# Interface mutations in an antibody Fv designed against a Gemmatimonadota ubiquitin-like protein

The starting design is an antibody Fv modelled against a helix and the adjoining loops of a ubiquitin-like domain-containing protein from Gemmatimonadota. All structures and binding effects described here are computed, not measured.

Target sequence, which may be one domain of the protein: MTAPTMPVRVMVSDAWDEVRFDVPPTTTLAEVKWRALAVTRVSGDPGGFVVKFRGAELADEALTLADAGVVPNGALIVLARRRRPVR

Starting design: VH: EVQLVQSGAEVKKPGSSVKVSCKASGGTFRKYYYSWVRQAPGQGLEWMGAILAIGGSTNYAQKFQGRVTITADESTSTAYMELSSLRSEDTAVYYCAREFSVVGALDYWGQGTLVTVSS VL: NFMLTQPHSVSESPGKTVTISCTRSSGSITKNDVQWYQQRPGSAPTTVIYEDNKRPSGVPDRFSGSIDSSSNSASLTISGLKTEDEADYYCQSLDYILFHIVFGGGTKLTVL

A model of the two together, with the target as the first chain:
């Protein structure tokens, strides 16, 4: 039996590209990040990228889409982690 | 630099299980996929599956679905691969490898673990 | 899902150039990046090309990778062959539908 899926949209800023996935709500943010980077072919260490939802970083990437409050057709952003400026 | 050190060689009987460990050092463990790849004597590389250490999401090759279990322990930075219902055809060197790039590139390989299945 | 097919073996003399092919069975070779690994006897594989044509640090520039969309294939080219290049070579891609790693069958390179 295939688990029910929901559509999510992921903008990958470094690629200037949006990808759409149909994934179970139990899919983790980390997995969504990896898949979005892979499909858009963005080079780099995946650990250097963050996931944002409605302007806020979702720092706990072990959360599922459901636990993070992402709804069907929810829009996520994946972008490179900014290095903190030196004072 | 990242290093992957695997557990030692094992000799197993048909019908038993084996669990191989892969300890990562020199990097951030939880943010990466760790793949398991095996190689029977004289044969090519065969991907078995992978785990994303954050959250423990697993992905298995269809051939091994139902027989392989891949796990990760963040507290010890160790990935594990357990293969059950062993047969002589499972005699192989088993490698762990870390995915460096999201395109599936494997940039760090363990030294390999020989598993011999004999009656 | 797709398969990657390599010749079983190739041989060439020292100082010459060899090309190892990797042909994708379905879907376009250009859709997924191709990696190449070198495996010497008794050793774990090491990466010689990633993302079609990039070399990791320490890999000599006589190793190069290329994509040919018309034949739906990737190629590893080794120029100025040295006896130390004698090894098994594997191509590899990621299947974006299943997110499975796919290896080619491997090619044994014999130098002289």
């Amino acid at each position: 039996m295939t688990a029910p899926t929901m559509p999510v949209r992921v903008m990958v800023s470094d690629a200037w590209d949006e990808v759409r996935f149909d994934v179970p709500p139990t899919t983790t943010l980390a997995e969504v990040k990896w898949r979005a980077l892979a499909v858009t072919r963005v080079s780099g260490d995946p650990g250097g990228f963050v996931v944002k939802f409605r302007g806020a970083e979702l720092a706990d990437e072990a959360l599922t889409l459901a636990d993070a409050g992402v709804v069907p057709n929810g829009a996520l952003i994946v972008l490179a982690r900014r290095r903190r400026p030196v004072r | 630099e990242v290093q992957l050190v695997q557990s030692g060689a094992e000799v197993k009987k048909p019908g038993s299980s084996v669990k191989v460990s892969c300890k990562a050092s020199g990097g951030t463990f939880r943010k990466y996929y760790y793949s398991w790849v095996r190689q029977a004597p004289g044969q090519g590389l065969e991907w078995m599956g992978a785990i994303l250490a954050i959250g423990g999401s697993t992905n298995y090759a269809q051939k091994f679905q139902g027989r392989v279990t891949i796990t990760a322990d963040e507290s010890t930075s160790t990935a594990y691969m357990e293969l059950s219902s062993l047969r002589s055809e499972d005699t192989a060197v088993y490698y762990c490898a870390r995915e460096f790039s999201v395109v599936g590139a494997l940039d760090y390989w363990g030294q390999g673990t020989l598993v011999t299945v004999s009656s | 899902n797709f398969m990657l097919t390599q010749p079983h073996s190739v041989s060439e003399s020292p100082g010459k150039t060899v090309t190892i092919s990797c042909t994708r069975s379905s879907g376009s070779i250009t859709k997924n990046d191709v990696q190449w690994y070198q495996q010497r006897p008794g050793s774990a594989p090491t990466t010689v090309i990633y993302e079609d044509n990039k070399r990791p640090s320490g890999v000599p520039d006589r190793f190069s990778g290329s994509i040919d969309s018309s034949s739906n294939s990737a190629s590893l080219t080794i120029s100025g062959l040295k006896t130390e290049d004698e090894a098994d070579y594997y191509c590899q891609s990621l299947d974006y539908i299943l997110f499975h790693i796919v290896f080619g069958g491997g090619t044994k390179l014999t130098v002289l």

Binder residues are labelled HC (heavy chain) or LC (light chain), and residues with neither label belong to the target. Numbering is sequential along each chain.

On the target helix, Trp34 is surrounded by HC Tyr33, HC Leu52, HC Glu99 and HC Val102, while LC Tyr96 and LC Phe99 together cover Arg35, Ala38 and Val39. HC Ser57 hydrogen-bonds to Glu31 near the start of the helix. In the loop that follows, Arg41 forms salt bridges with LC Asp33 and LC Asp52, and Asp45 hydrogen-bonds to HC Tyr32. Each mutant is compared with the parent sequence, meaning the best design up to that point.

## 1. HC Ser57→Thr + HC Ser101→Thr

With HC Ser57→Thr + HC Ser101→Thr, predicted binding is essentially unchanged, and the parent sequence stays. HC Thr57 loses the serine's hydrogen bond to Glu31, while HC Thr101, like its predecessor, only grazes Trp34 and Gly44. The added methyl groups appear tolerable, and the Glu31 bond does not seem essential.

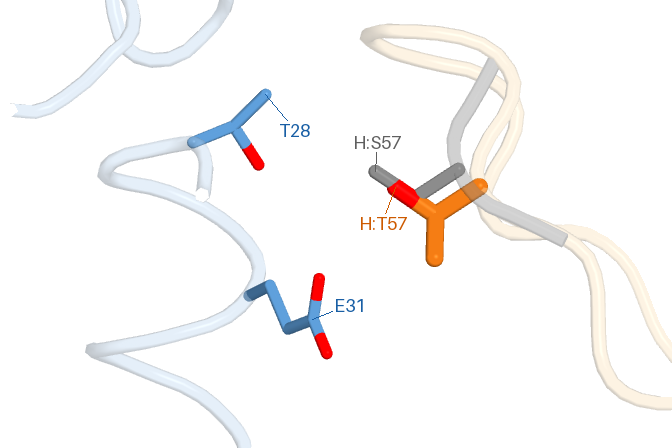
HC Ser57→Thr, with the old side chain in gray, the new one in orange, and target Thr28 and Glu31 in blue. Here and below, any dashes link polar atoms that lie close in one sampled model; the description keeps to bonds found in a majority of the models.

## 2. HC Gly55→Tyr + LC Tyr96→Thr

HC Gly55→Tyr + LC Tyr96→Thr is predicted to weaken binding and is not kept. In the parent sequence, HC Gly55 lies at the edge of Ala62, and LC Tyr96 rests on Ala38 and Val39 while hydrogen-bonding to the Ala38 backbone. The mutant cannot be placed reliably on the target, so added bulk in CDR-H2 and the missing CDR-L3 ring both remain possible causes.

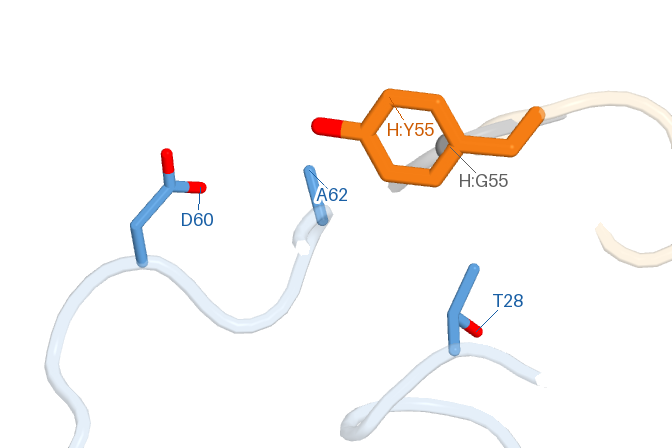
HC Gly55→Tyr with target Thr28, Asp60 and Ala62.

## 3. LC Lys31→Arg

LC Lys31→Arg scores about level with the parent sequence and is not adopted. The lysine has only marginal contact with Arg41, whereas the arginine makes a backbone hydrogen bond with it. Elsewhere, LC Phe99 gains contact with Val39, HC Lys31 is no longer near the like-charged Arg81, and HC Tyr32 loses its packing against Asp45. These adjustments bring no clear net benefit.

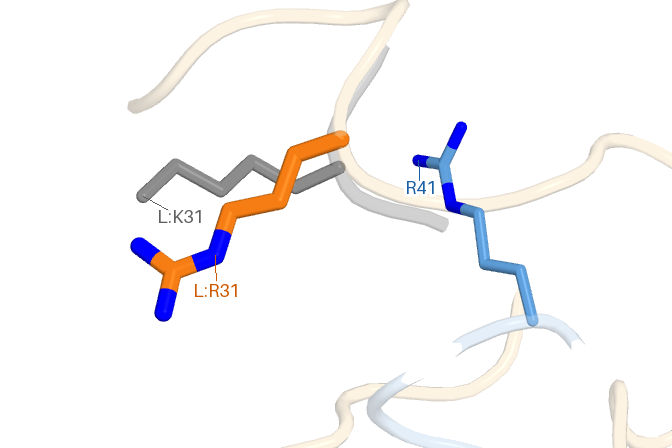
LC Lys31→Arg beside target Arg41.

## 4. HC Ser57→Tyr

HC Ser57→Tyr produces a large predicted loss and is discarded. The serine hydrogen-bonds to Glu31, but the tyrosine's contacts cannot be assigned with confidence. Because threonine gives up the same bond at no evident cost in mutant 1, the size of the ring is the likelier problem.

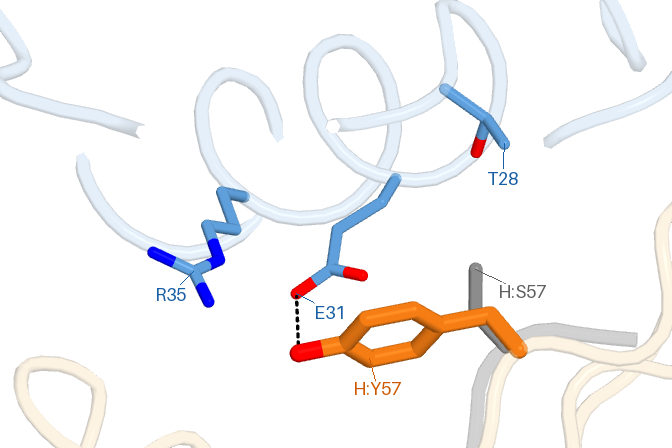
HC Ser57→Tyr with target Thr28, Glu31 and Arg35.

## 5. HC Phe100→Asn

With HC Phe100→Asn, predicted binding is sharply reduced, so the phenylalanine stays. It only skims Gly44, Asp45 and Pro46, and the mutant has no dependable bound model, so the contacts do not explain the result. The ring may support the shape of CDR-H3 in a way that a small polar amide cannot.

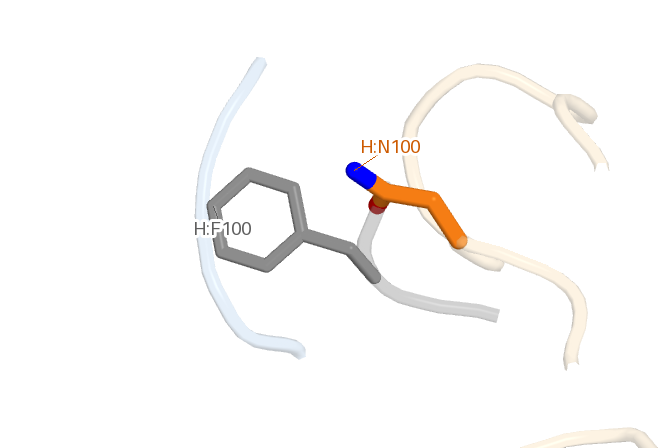
Close-up of HC Phe100→Asn, with no target residue near enough to be drawn.

## 6. LC Asp33→Lys + LC Tyr96→Trp

LC Asp33→Lys + LC Tyr96→Trp scores below the parent sequence and is dropped. The first mutation replaces a salt-bridge partner of Arg41 with a longer, positive side chain, and the second enlarges the ring that lies on Ala38 and Val39. Repulsion and crowding are both plausible, but the mutant's placement is uncertain and the two effects cannot be separated.

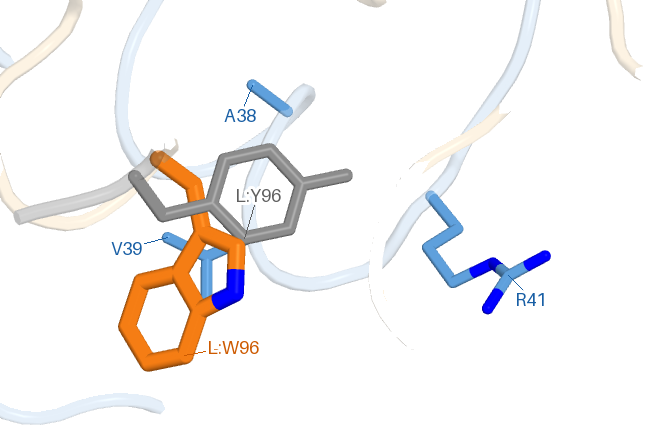
LC Tyr96→Trp with target Ala38, Val39 and Arg41.

## 7. HC Lys31→Tyr + LC Tyr96→Asp

HC Lys31→Tyr + LC Tyr96→Asp leaves predicted binding about the same, and neither mutation is retained. HC Tyr31 removes a positive charge near Arg81 and makes a backbone hydrogen bond with Trp34. LC Asp96 still meets Val39 but loses the tyrosine's packing and hydrogen bond at Ala38, and HC Tyr32 no longer presses against Asp45. The changes may cancel, or each may matter little.

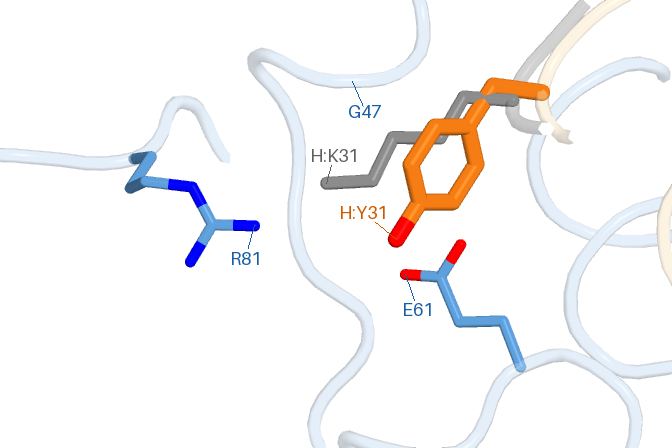
HC Lys31→Tyr with target Gly47, Glu61 and Arg81.

## 8. HC Ile54→Tyr + HC Gly55→Leu

HC Ile54→Tyr + HC Gly55→Leu is predicted to diminish binding greatly and is set aside. HC Ile54 fits against Ala30, Glu61 and Ala62, with the neighboring glycine just reaching Ala62. No trustworthy arrangement emerges for the mutant. Two larger side chains may crowd this surface, or the loop may need glycine's backbone flexibility.

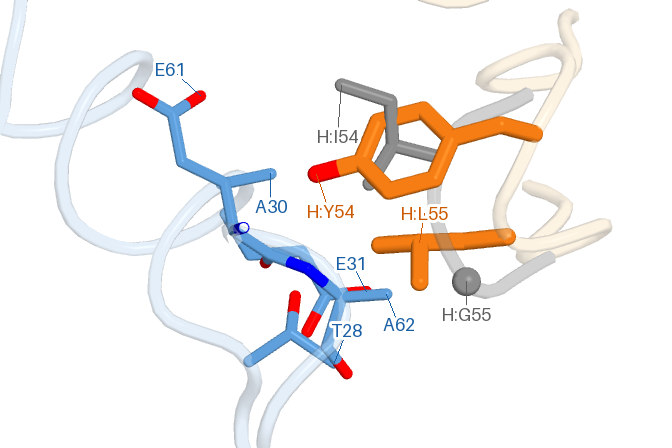
HC Ile54→Tyr + HC Gly55→Leu with target Thr28, Ala30, Glu31, Glu61 and Ala62.

## 9. LC Asp33→Glu

LC Asp33→Glu gives a predicted loss, and the aspartate is kept. The original residue forms a salt bridge with Arg41, whereas the mutant's contacts are unresolved. Glutamate preserves the charge but adds a methylene group, which suggests that extra length is poorly accommodated here.

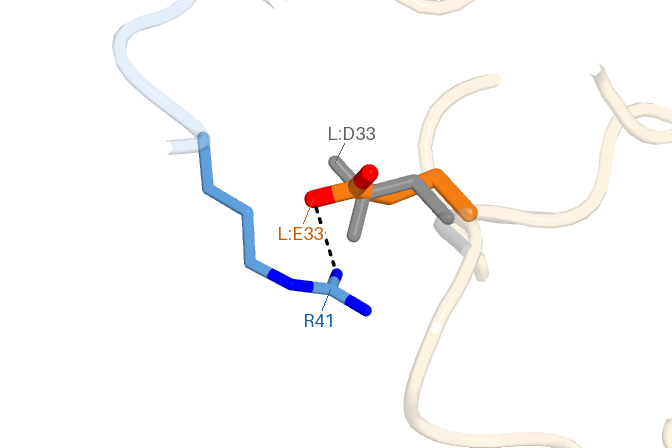
LC Asp33→Glu with target Arg41.

## 10. HC Val103→Gln

HC Val103→Gln is predicted to boost binding greatly, and this mutant becomes the parent sequence. The valine has no persistent contact with the target. Glutamine hydrogen-bonds to the backbones of Ala38 and Val42 and lies against Ser43, although LC Tyr96 loses its packing on Ala38. Backbone carbonyls are often exposed where a helix ends, and a flexible amide seems well suited to reach them.

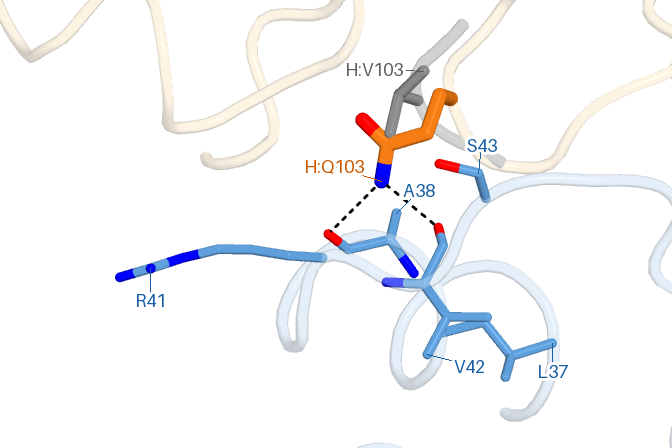
HC Val103→Gln with target Leu37, Ala38, Arg41, Val42 and Ser43.

## 11. LC Phe99→Gly

LC Phe99→Gly scores far below the new parent sequence and is rejected. The phenylalanine covers Arg35, Ala38 and Val39, while glycine makes no lasting contact. Removing the ring probably uncovers a largely nonpolar patch of the helix and may also loosen CDR-L3.

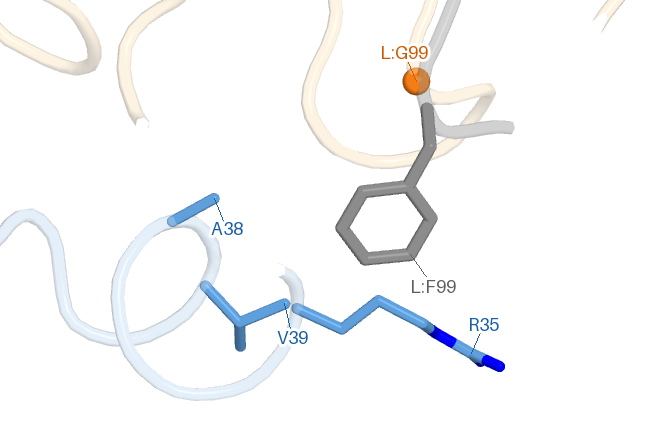
LC Phe99→Gly with target Arg35, Ala38 and Val39.

## 12. HC Gln103→Met

HC Gln103→Met is predicted to weaken binding severely, so glutamine remains. Methionine lies against Arg41 and Val42, and LC Tyr96 regains its packing on Ala38, but the hydrogen bonds to the Ala38 and Val42 backbones disappear. Since the two side chains have similar reach, glutamine's advantage most likely comes from its amide.

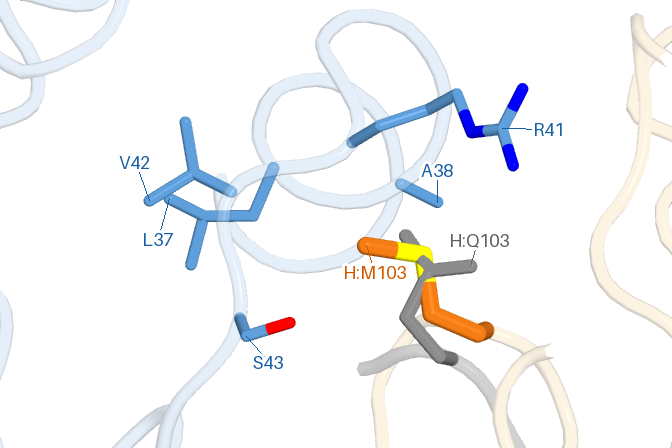
HC Gln103→Met with target Leu37, Ala38, Arg41, Val42 and Ser43.

## 13. HC Tyr33→Arg

After HC Tyr33→Arg, predicted binding is roughly unchanged, and the tyrosine stays. Both residues lean on Trp34, consistent with arginine's ability to lie along an aromatic ring. LC Ile97 gains a backbone hydrogen bond with Arg35, LC Phe99 trades Ala38 for Glu31 and Trp34, and HC Tyr32 loses its contacts with Asp45. These shifts appear to balance.

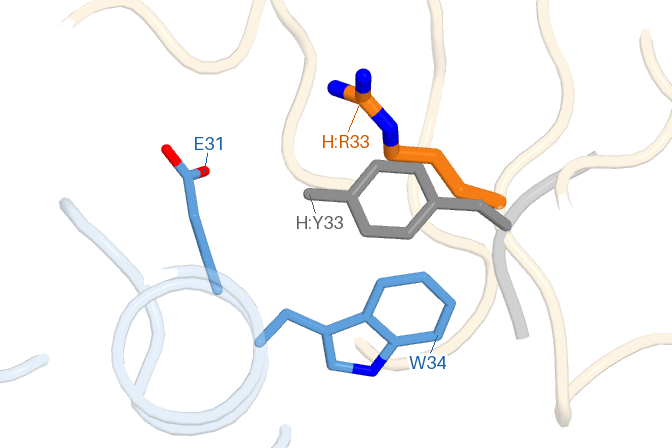
HC Tyr33→Arg with target Glu31 and Trp34.

## 14. HC Ser101→Pro

HC Ser101→Pro brings a large predicted loss and is not carried forward. In the current parent sequence, the serine sits against Gly44 and hydrogen-bonds to its backbone. Proline cannot donate a hydrogen bond and only brushes Ser43, Gly44 and Asp45. Despite some new packing elsewhere, HC Val102 loses Leu37 and HC Gln103 loses its bond to Ala38, suggesting that the rigid ring also disturbs its neighbors.

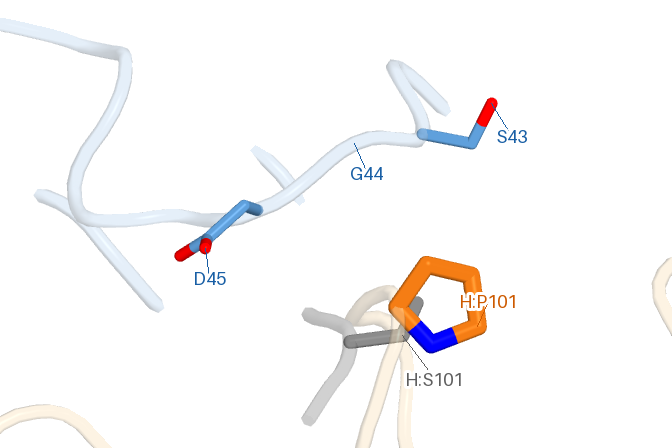
HC Ser101→Pro with target Ser43, Gly44 and Asp45.

## 15. HC Ser101→Tyr + LC Tyr96→Phe

With HC Ser101→Tyr + LC Tyr96→Phe, predicted binding is greatly reduced, and the parent sequence stands. HC Tyr101 gives up the serine's bond and packing at Gly44 for a glancing contact with Trp34. LC Phe96 keeps Val39 and adds Ala38, but the binder shifts on the target and LC Phe99 loses Ala38. Bulk at HC position 101 is a plausible cause, although this pair does not isolate it.

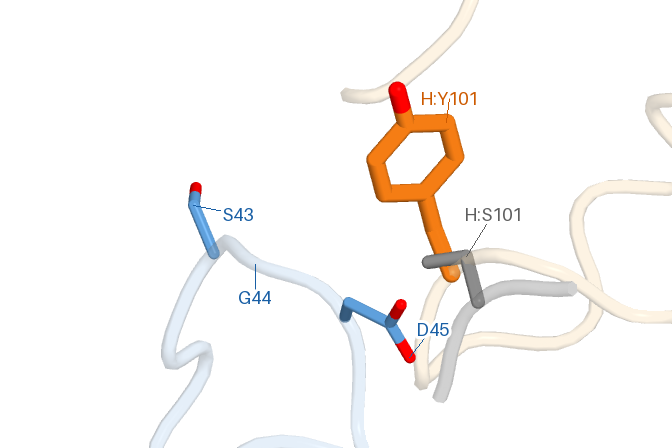
HC Ser101→Tyr with target Ser43, Gly44 and Asp45.

## 16. HC Val102→Tyr + LC Lys31→Arg

HC Val102→Tyr + LC Lys31→Arg is predicted to strengthen binding greatly, and both mutations enter the parent sequence. HC Tyr102 keeps the valine's contacts with Trp34, Leu37 and Pro46 and adds Ala38 and Phe49, while giving up Ser43 and a backbone-to-backbone bond with Gly44. LC Arg31 exchanges the lysine's faint contact with Arg41 for a hydrogen bond to the Val39 backbone. Nearby, HC Tyr32 moves its packing from Asp45 to Pro46, and HC Ser57 replaces HC Leu52 against Glu31.

The ring probably fills this hydrophobic patch better than valine. The neutral result of mutant 3 also points toward the tyrosine, but it comes from a different parent sequence, so the credit stays with the pair.

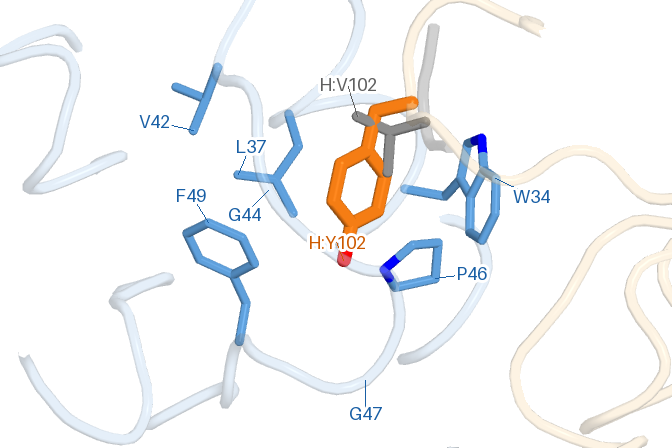
HC Val102→Tyr with target residues including Trp34, Leu37, Pro46 and Phe49.

## 17. LC Thr30→Glu + LC Asp33→Gly

LC Thr30→Glu + LC Asp33→Gly scores on a par with the parent sequence and is not taken up. LC Glu30 preserves the threonine's backbone hydrogen bond with Arg41. LC Gly33 loses the salt bridge and scarcely reaches that arginine, while LC Glu51 and LC Lys54 gain hydrogen bonds to Ser43. The bridge thus seems dispensable in this setting, perhaps because the new bonds compensate and LC Asp52 still pairs with Arg41.

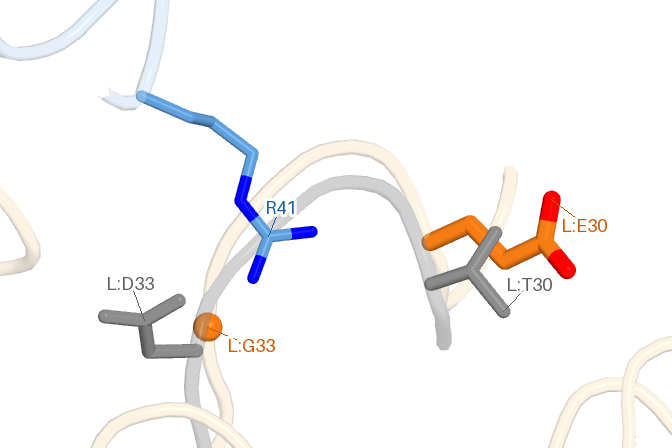
LC Thr30→Glu + LC Asp33→Gly with target Arg41.

## 18. HC Glu99→Phe + HC Tyr102→Met

HC Glu99→Phe + HC Tyr102→Met is predicted to diminish binding and is not kept. HC Phe99 settles against Trp34, which the glutamate only grazes in this parent sequence. HC Met102 retains the tyrosine's partners except Ala38, and adds Ser43, Gly44 and a backbone hydrogen bond with Trp34. HC Tyr32 and HC Leu52 also gain packing. However, the HC Gln103 hydrogen bond moves from Ala38 to Leu37, LC Arg31 loses its bond to Val39, and LC Phe99 leaves Ala38. Disruption at the end of the helix may outweigh the added contacts.

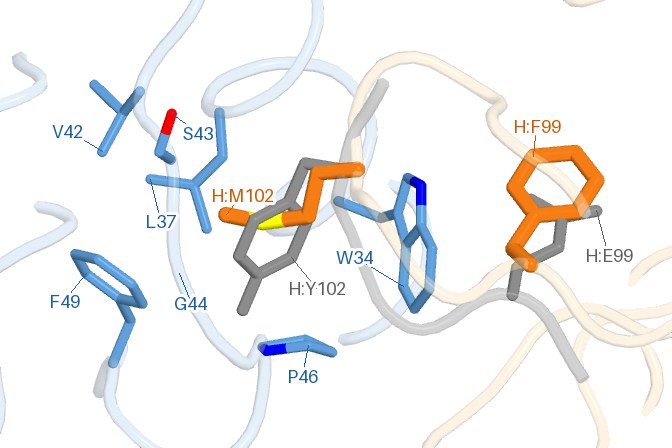
HC Glu99→Phe + HC Tyr102→Met with target residues including Trp34, Leu37, Pro46 and Phe49.

## Final design and predicted preferences of the target

The best design is mutant 16, which carries HC Val102→Tyr + HC Val103→Gln + LC Lys31→Arg. It scores far above the starting design, and its interface is modelled with confidence.

Final sequence: VH: EVQLVQSGAEVKKPGSSVKVSCKASGGTFRKYYYSWVRQAPGQGLEWMGAILAIGGSTNYAQKFQGRVTITADESTSTAYMELSSLRSEDTAVYYCAREFSYQGALDYWGQGTLVTVSS VL: NFMLTQPHSVSESPGKTVTISCTRSSGSITRNDVQWYQQRPGSAPTTVIYEDNKRPSGVPDRFSGSIDSSSNSASLTISGLKTEDEADYYCQSLDYILFHIVFGGGTKLTVL

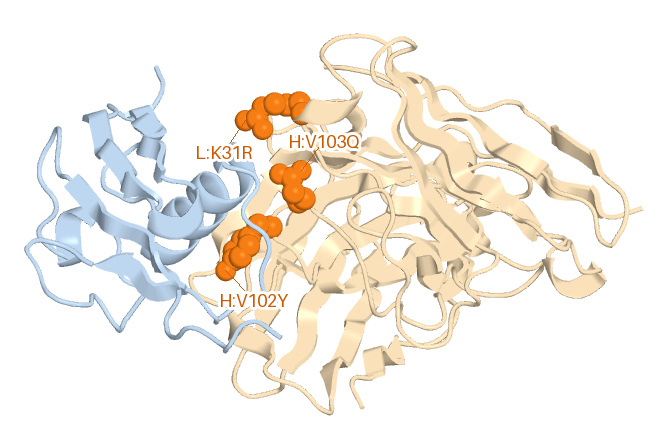
The whole final complex, with the target in pale blue, the binder in pale orange and the side chains that differ from the start as orange spheres.

The predictions favor a binder that covers the nonpolar face of the target helix and hydrogen-bonds to the backbone at its end. In CDR-H3, this means an amide at HC position 103 directed at the Ala38 backbone, a small hydroxyl residue at HC position 101, and retention of HC Phe100. Tyrosine at HC position 102, spanning Trp34, Leu37, Ala38, Pro46 and Phe49, is favored together with LC Arg31, which bonds to the Val39 backbone. The ring of LC Phe99 completes the cover over Arg35, Ala38 and Val39, and short acidic side chains at LC positions 33 and 52 meet Arg41.

HC Tyr33 can give way to arginine, and HC Lys31, LC Thr30, LC Asp33 and LC Tyr96 can change in certain combinations without a predicted loss. The predictions disfavor bulky replacements in CDR-H2, most clearly at HC position 57, longer side chains at LC position 33, proline and possibly large rings at HC position 101, nonpolar residues at HC position 103, and removal of the ring from HC Phe100 or LC Phe99.